# Nanobody substitutions against thioredoxin

The target is bacterial thioredoxin: MSAAKDVTDATFQAEVLENSKPTIVDFWAEWCGPCRQLGPVLDALAAEHAEQVDVVKVNVDDNPAIASQYGITSIPAVYLFANGEVAKTSIGAKPKSALEKEFAEYLTPSA

The starting nanobody, numbered sequentially along its chain: EVQVVESGGGLVQPGGSLRLSCAASGFTFSSIFEGVAWYRQAPGNQHERVAIITDDGITDYRDSVKGRFTISRDNAKNTGYLQMNSLKSEDTAVYYCATYWSDPLNPNVFRIYWGQGTQVTVSS

Folding the sequences together gives this model.
């Protein structure tokens, strides 16, 4: 479904928390219908904004430690990390334009 | 307020059996029980998924437990079970369940409720 890099409990520190770019993390599960619908949307967002952000995914079935650490109680959950901290969150499947509006501070150059 | 409570852990000898239960309560009238998964963590190890069962009965198991563990669910009771047979010392861990729920009033979202864990110890 999604081409985003799979990040695990073992790789999350390096791939997300130590990433110098703002990093959007898609918390998802394979059997979750709305999660599967969101994957292509995030792929398109990633391609359009590749210079501003990285986009990765964390399967919550396979990576319960990270899901628990960030209190993931709803999926899909899309968290934007900046400088090792959660800066924005978005819950549920949404169109690309809605996500771009929510994350605009990190997706567009400063005016 | 939704709560998930694991039970059925304990001390057992190698080759023995335990049945874990994962009971969910406090959910709203409209919530739909979509599935249950079992995880475990031994000291010094990362969490690992042991088994998952979906609302349509599809199951998946970690290779090391296939043939020994059986996941099941009782939708009327909003409860998941993990039957653990032929237990080995390497199965010693804290076992956690997660329950998955849909909300017809917000169909773009699944909700996840995690238990606190139950200890399983397999030793002579």
């Amino acid at each position: 479904m999604s081409a985003a890099k799979d990040v695990t409990d073992a790789t999350f520190q390096a791939e997300v928390l130590e990433n110098s770019k703002p990093t959007i993390v898609d918390f998802w599960a394979e059997w979750c219908g709305p999660c599967r619908q969101l994957g292509p949307v995030l792929d398109a967002l990633a391609a359009e904004h590749a210079e501003q952000v990285d986009v990765v995914k964390v399967n919550v079935d396979d990576n319960p430690a990270i899901a628990s650490q960030y209190g993931i109680t709803s999926i899909p959950a899309v968290y934007l990390f900046a400088n090792g901290e959660v800066a924005k969150t978005s819950i549920g499947a949404k169109p690309k334009s809605a996500l771009e509006k929510e994350f605009a501070e990190y997706l567009t150059p400063s005016a | 307020e939704v709560q998930v409570v694991e039970s059925g852990g304990g001390l057992v000898q190698p080759g023995g059996s335990l049945r874990l239960s994962c009971a969910a309560s406090g959910f709203t009238f409209s919530s739909i029980f979509e599935g249950v998964a079992w995880y475990r963590q031994a000291p010094g190890n990362q969490h690992e998924r042991v088994a998952i069962i979906t609302d349509d009965g599809i199951t998946d198991y970690r290779d090391s437990v296939k043939g020994r563990f059986t996941i099941s669910r009782d939708n009327a009771k909003n409860t998941g079970y993990l039957q653990m047979n032929s237990l080995k010392s390497e199965d010693t861990a804290v076992y956690y369940c997660a329950t998955y729920w849909s909300d017809p009033l917000n169909p773009n979202v699944f909700r996840i409720y995690w238990g606190q864990g139950t200890q399983v110890t397999v030793s002579s």

All structures and outcomes here are computed predictions, with no experimental confirmation.

## p.Ile112Ala

Ile112, in the binder's CDR3 loop, rests against target Thr73 and Ile75 and shares a backbone hydrogen bond with Thr73. How does alanine alter the interaction?

Prediction: It is diminished, so the starting design remains the reference, the best design so far. The candidate has no reliably modelled position on the target, which leaves the cause unclear.

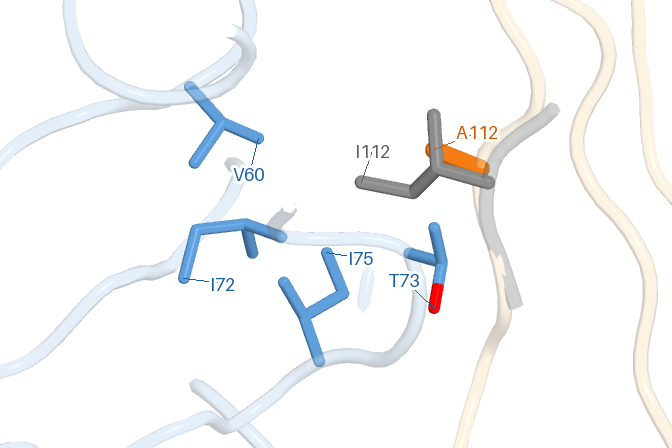
Binder p.Ile112Ala, with the old side chain gray, the new one orange, and target Val60, Ile72, Thr73 and Ile75 blue. The close-ups each come from a single predicted structure, whose polar contacts are dashed; the discussion ignores those that don't recur across predictions.

## p.Tyr100Asn and p.Asn108Tyr

In CDR3, Tyr100 touches target Trp31 and hydrogen-bonds to target Asp61, while Asn108 pairs backbones with target Ala93. Does this candidate bind more or less avidly?

Prediction: Less avidly, it seems. Its placement is uncertain. Losing the aromatic ring beside target Trp31 may matter, but the two substitutions cannot be separated here.

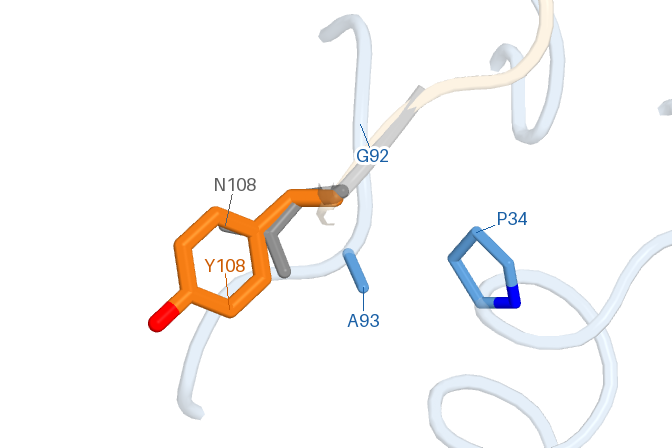
Binder p.Asn108Tyr near target Pro34, Gly92 and Ala93.

## p.Ile52Leu and p.Ile112Ala

Ile52 in CDR2 leans on target Trp31, and binder Ile112 on target Thr73 and Ile75. Is this candidate likely to gain or lose affinity?

Prediction: Likely to lose it. No dependable arrangement emerges. Since p.Ile112Ala is unfavorable alone, this says little about leucine.

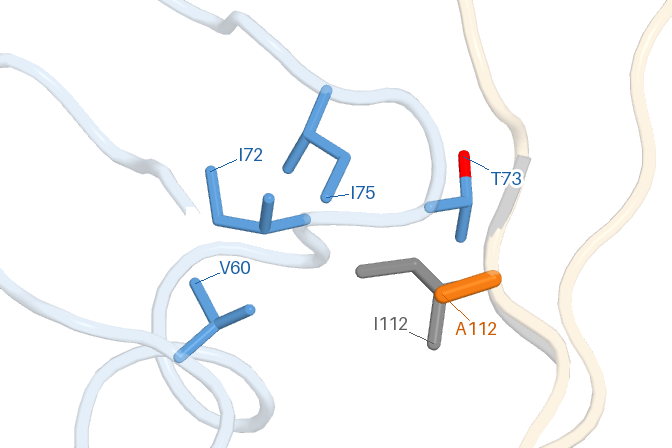
Binder p.Ile112Ala beside target Val60, Ile72, Thr73 and Ile75.

## p.Glu34Ile and p.Phe110Tyr

Glu34 in CDR1 grazes target Trp31. Phe110 in CDR3 lies against target Trp31, Cys32 and Pro34 and pairs backbones with Ile75. If I introduce both substitutions, does binding go down?

Prediction: No, it goes up, and this candidate becomes the reference. Both positions keep their contacts. Isoleucine removes a charge beside an aromatic ring and tyrosine adds a hydroxyl, so either could contribute.

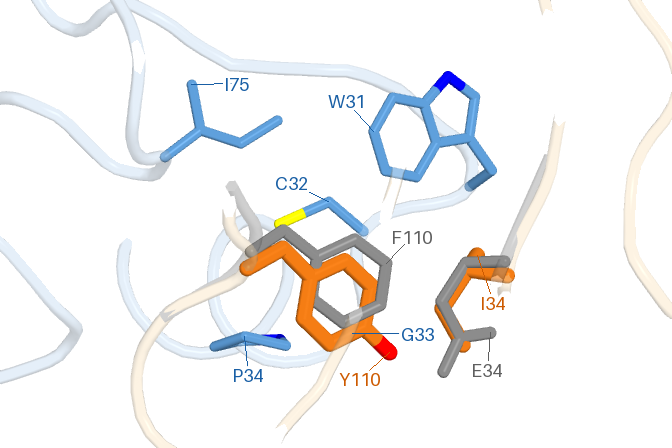
Binder p.Phe110Tyr and p.Glu34Ile with target Trp31, Cys32, Gly33, Pro34 and Ile75.

## p.Asn108Phe and p.Ile112Trp

Binder Asn108 meets target Ala93, and binder Ile112 meets target Thr73 and Ile75. Do two aromatic replacements compromise binding relative to the reference?

Prediction: Yes, they compromise it. Binder Phe108 keeps the old contacts, and Trp112 additionally reaches target Trp31, Val60, Ile72 and Ser74. However, framework Tyr39 loses target Pro64, so the added bulk may shift the binder.

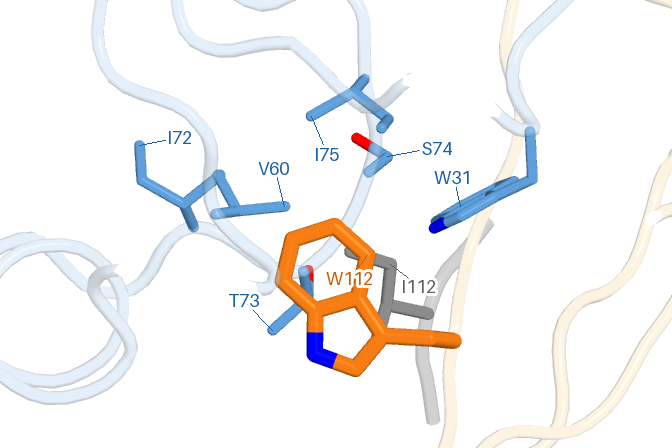
Binder p.Ile112Trp among target Trp31, Val60 and Ile72 through Ile75.

## p.Ile34Phe

Binder Ile34 only brushes target Trp31. Is phenylalanine harmful or helpful to the complex?

Prediction: Harmful. The new ring makes fuller contact with target Trp31, so the contacts alone do not explain the loss.

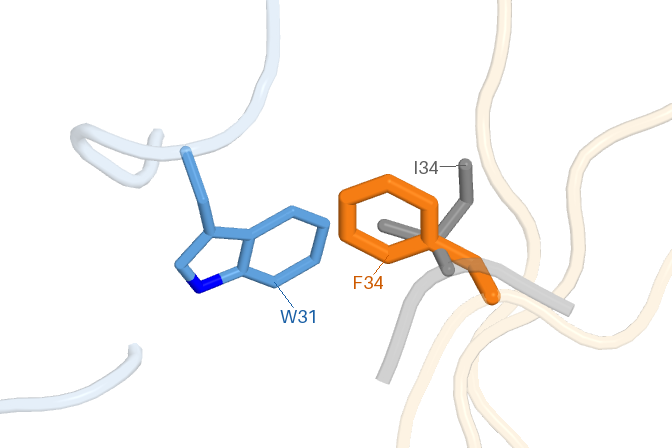
Binder p.Ile34Phe beside target Trp31.

## p.Arg111Asp and p.Ile112Pro

In CDR3, Arg111 hydrogen-bonds to target Ser74, and Ile112 pairs backbones with target Thr73. How do these substitutions alter the interaction?

Prediction: It is greatly diminished, and no trustworthy complex emerges. Proline lacks a backbone amide hydrogen and could disrupt the pairing, though the neighboring charge reversal may also contribute.

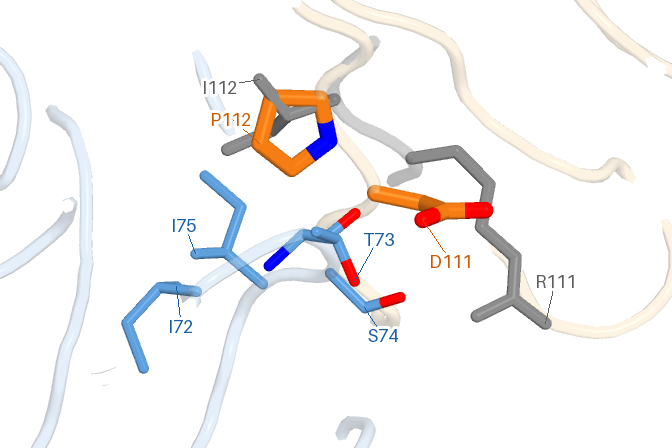
Binder p.Ile112Pro and p.Arg111Asp, laid onto the reference's pose, with target Ile72 through Ile75.

## p.Arg111His

Binder Arg111 offers a long, positively charged side chain to target Ser74. With histidine there, is binding more or less avid?

Prediction: Apparently neither; binding looks unchanged. Histidine also hydrogen-bonds to target Ser74, suggesting that arginine's length and charge are dispensable.

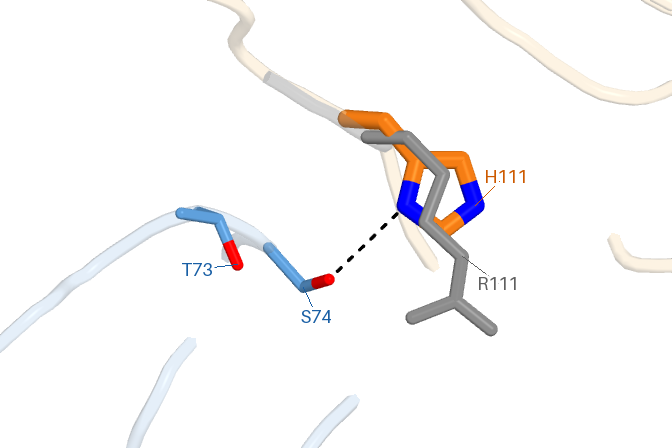
Binder p.Arg111His beside target Thr73 and Ser74.

## p.Arg111Ser

Serine is much shorter than binder Arg111, which hydrogen-bonds to target Ser74. Is this candidate likely to gain or lose affinity?

Prediction: Likely neither; affinity probably holds. Serine merely skims target Thr73 and Ser74, so the lost hydrogen bond appears to contribute little.

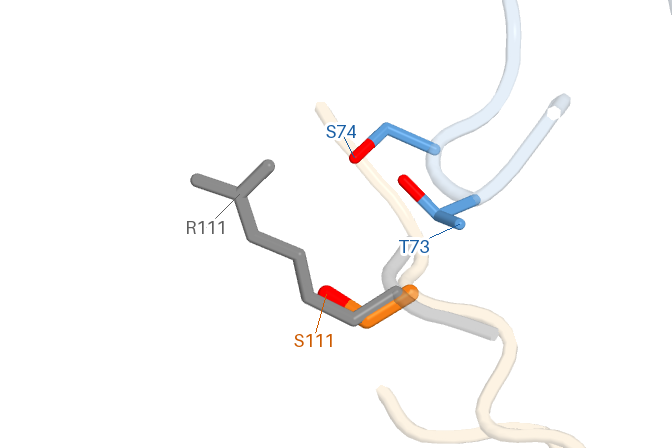
Binder p.Arg111Ser beside target Thr73 and Ser74.

## p.Val109Pro

Val109 in CDR3 sits against target Ser74 and Ile75. If I introduce proline, does binding go down?

Prediction: No, it holds steady. Proline keeps both contacts and adds target Ile91, while binder Tyr39 and Arg49 lose polar links to target Asp61. The gains and losses may cancel.

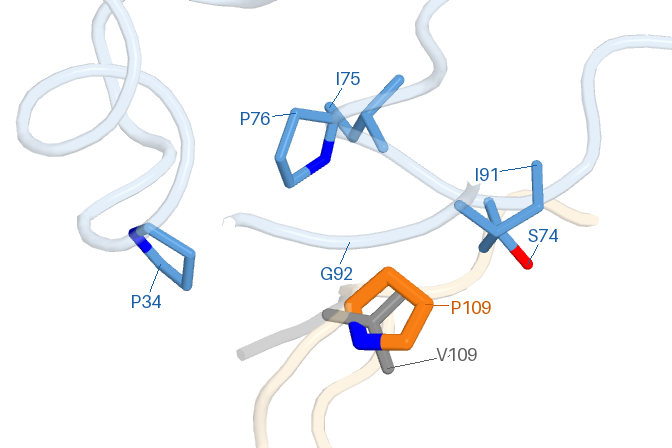
Binder p.Val109Pro with target residues including Ser74, Ile75 and Ile91.

## p.Val109Trp and p.Ile112Glu

Binder Val109 and Ile112 both touch target Ile75, along with target Ser74 and Thr73, respectively. Do these substitutions compromise binding?

Prediction: Yes, severely. The candidate cannot be placed with confidence. Tryptophan may crowd the loop, or glutamate may bring a charge too close to a nonpolar surface.

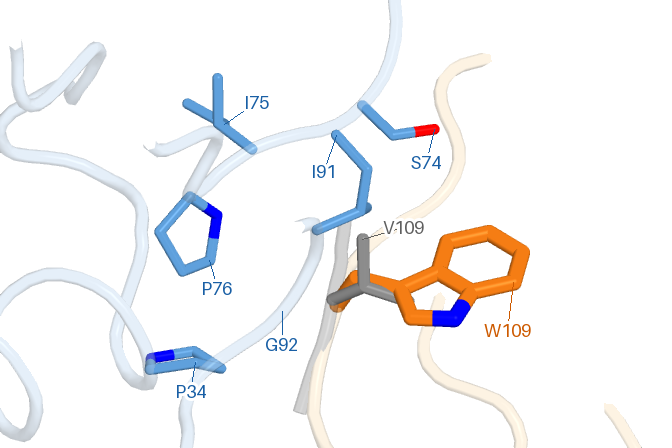
Binder p.Val109Trp with target residues including Ser74, Ile75 and Pro76.

## p.Gly35Ala

Gly35 in CDR1 has no consistent contact with the target. Is alanine harmful or helpful to the complex?

Prediction: Helpful, and the substitution joins the reference. Alanine touches target Trp31, and CDR3 gains contacts with target Ile72, Gly92 and Ala93, although binder Tyr100 loses its bond to target Asp61. The added methyl group plausibly fills a small gap or steadies the backbone.

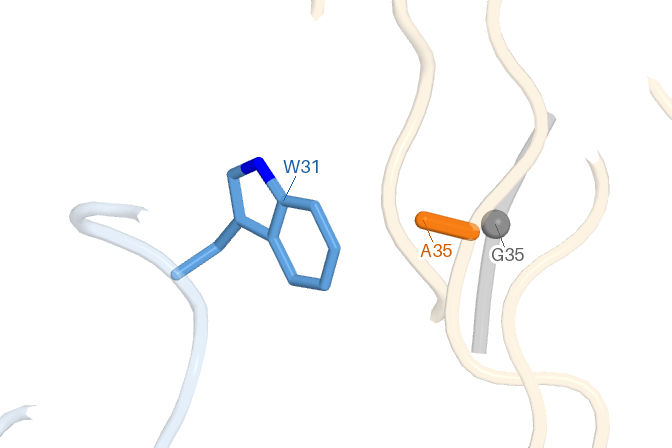
Binder p.Gly35Ala beside target Trp31.

## p.Tyr110Trp

Binder Tyr110 covers target Trp31, Cys32 and Pro34 and pairs backbones with Ile75. How does tryptophan alter the interaction?

Prediction: It is greatly diminished. Those contacts persist, but binder Ile34, Tyr39 and Gln46 lose target Trp31, Pro64 and Ala65, respectively. The larger ring may nudge the rest of the binder out of place.

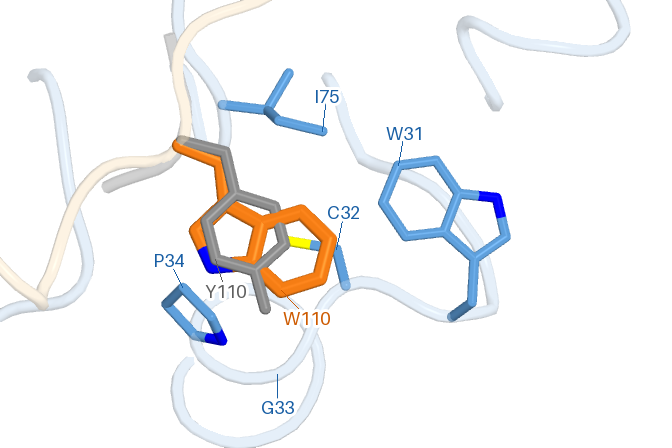
Binder p.Tyr110Trp with target Trp31 through Pro34 and Ile75.

## p.Asn108Gly and p.Ile112Gly

Binder Asn108 touches target Ala93, and binder Ile112 now touches target Ile72, Thr73 and Ile75. Without these side chains, is binding more or less avid?

Prediction: Apparently neither. Both glycines lose the packing but retain backbone hydrogen bonds to target Ala93 and Thr73, which may be what matters most. The contacts do not explain why alanine at binder position 112 fares worse, though that comparison uses a different reference.

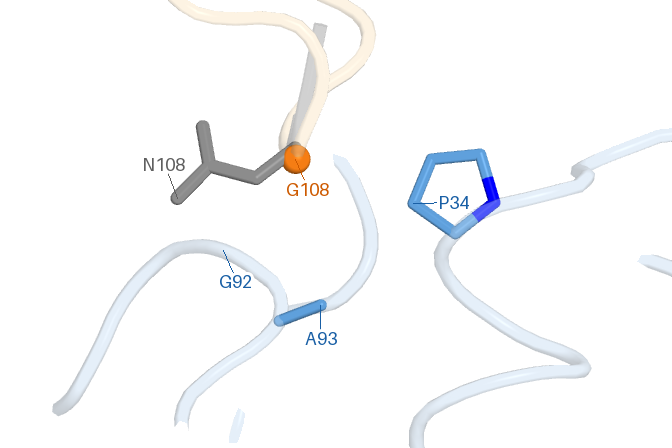
Binder p.Asn108Gly near target Pro34, Gly92 and Ala93.

## p.Asn108Met and p.Val109Gln

Binder Asn108 bonds to target Ala93, while binder Val109 rests on target Ser74 and Gly92. Is this candidate likely to gain or lose affinity?

Prediction: Likely neither. Methionine preserves the backbone pairing, and glutamine trades packing for a hydrogen bond to target Ser74. This stretch seems to accept varied side chains.

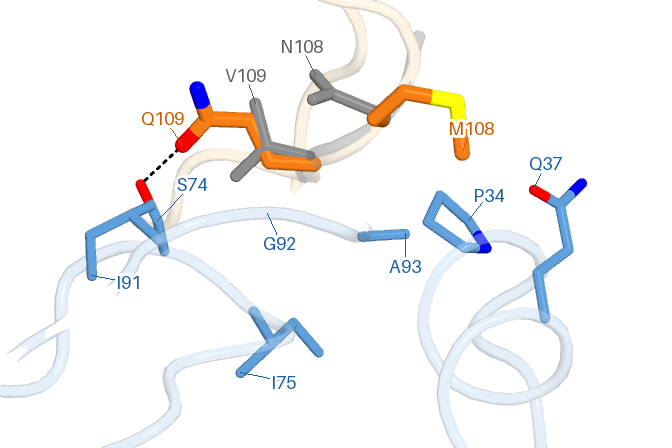
Binder p.Val109Gln and p.Asn108Met with target residues including Ser74, Gly92 and Ala93.

## p.Ile34Gln and p.Ile112Leu

Binder Ile34 now lies against target Trp31, and binder Ile112 against target Ile72, Thr73 and Ile75. If I introduce both substitutions, does binding go down?

Prediction: Yes, it drops. Glutamine makes no lasting contact, and leucine keeps only the backbone bond. Given that the glycine pair is tolerated, lost nonpolar contact with target Trp31 is a plausible cause, but neither substitution is isolated.

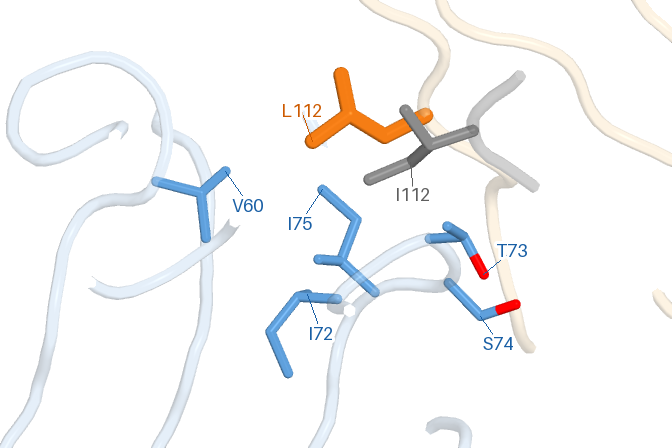
Binder p.Ile112Leu with target Val60 and Ile72 through Ile75.

## p.Pro107Gln and p.Tyr110Phe

In CDR3, Pro107 just reaches target Pro34, while Tyr110 covers target Trp31, Cys32 and Pro34. Do these substitutions compromise binding?

Prediction: Yes, severely. Both positions keep these contacts, but others disappear, including that of binder Thr54 with target Trp31. The missing hydroxyl, a loop loosened by losing proline, or both could be responsible.

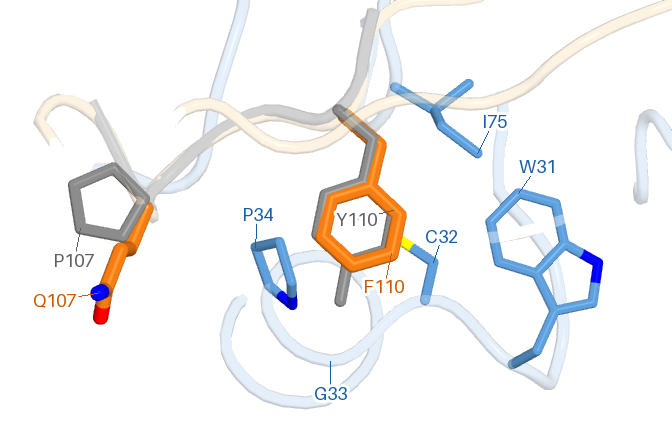
Binder p.Tyr110Phe and p.Pro107Gln with target Trp31 through Pro34 and Ile75.

## p.Asn108Tyr

Binder Asn108 hydrogen-bonds to target Ala93 through both its backbone and its side chain. Is tyrosine harmful or helpful?

Prediction: Neither; roughly neutral. Backbone pairing and packing survive, so the side-chain bond seems dispensable. This also hints that p.Tyr100Asn drives the earlier loss when the two are combined, although the reference differs.

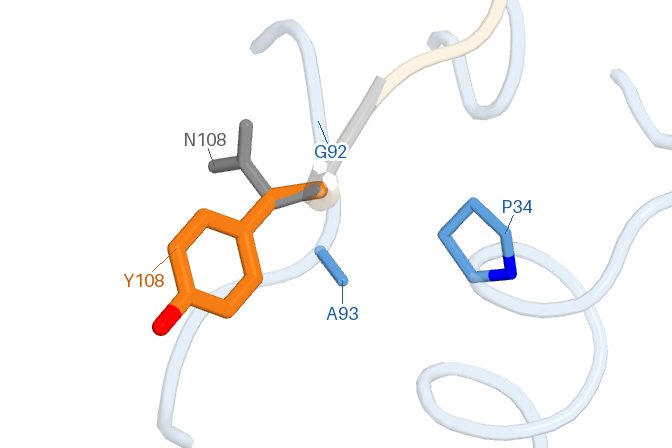
Binder p.Asn108Tyr near target Pro34, Gly92 and Ala93.

## p.Tyr100Trp and p.Pro104Ile

In CDR3, Tyr100 leans on target Trp31, while Pro104 has no regular target contact. How do these substitutions alter the interaction?

Prediction: It is enhanced, and both enter the reference. Tryptophan spans target Trp31, Ser74 and Ile75, while isoleucine makes no stable contact. The broader ring may outweigh hydrogen bonds lost by binder Tyr39 and Arg111, though replacing proline could also help by reshaping the loop.

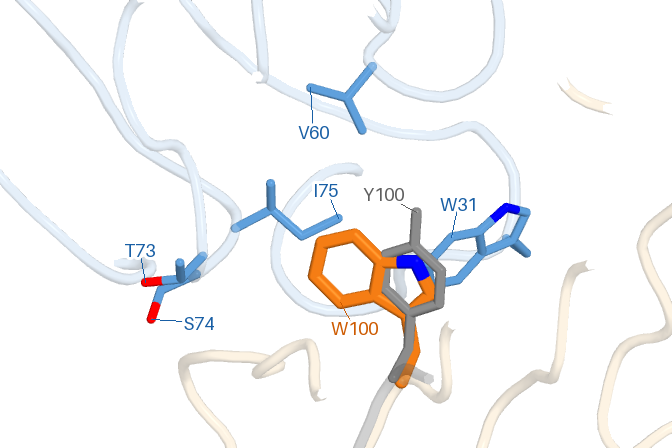
Binder p.Tyr100Trp with target Trp31, Val60, Thr73, Ser74 and Ile75.

## The resulting design

The best design carries p.Glu34Ile, p.Gly35Ala, p.Tyr100Trp, p.Pro104Ile and p.Phe110Tyr. Its interface is confidently modelled, and it is predicted to bind far better than the starting nanobody.

Its sequence: EVQVVESGGGLVQPGGSLRLSCAASGFTFSSIFIAVAWYRQAPGNQHERVAIITDDGITDYRDSVKGRFTISRDNAKNTGYLQMNSLKSEDTAVYYCATWWSDILNPNVYRIYWGQGTQVTVSS

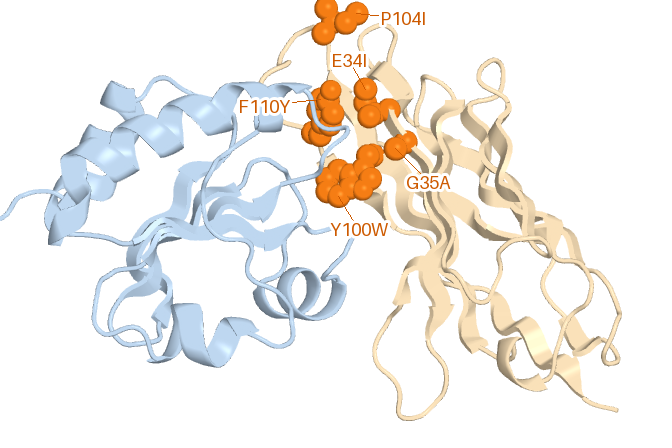
The whole complex, with thioredoxin pale blue, the binder pale orange and side chains that differ from the start as orange spheres.

## What thioredoxin wants from a binder

The predictions favor surrounding target Trp31 with closely fitting, mostly nonpolar side chains: binder Ile34, Ala35, Ile52, Thr54, Trp100 and Tyr110. Of the retained substitutions, only the small alanine shows its benefit in isolation. Tyrosine is the favored ring at binder position 110, where in the best design it also hydrogen-bonds to the backbone of target Gly33.

They also favor a CDR3 whose backbone pairs with the target, with binder positions 108, 110 and 112 meeting target Ala93, Ile75 and Thr73. Alongside, framework Tyr39 rests on target Pro64, and framework Arg49 forms a salt bridge with target Asp61. Binder positions 108, 109 and 111 accept several side chains, while isoleucine remains the safest choice at 112.

The predictions argue against phenylalanine at binder position 34, tryptophan at 110 and alanine at 112. Less directly, paired substitutions warn against removing the ring at 100, combining Gln107 with Phe110 or Gln34 with Leu112, and putting proline, glutamate or tryptophan at 112. Extra contact alone does not ensure better predicted binding, so judge each larger side chain by how the whole interface responds.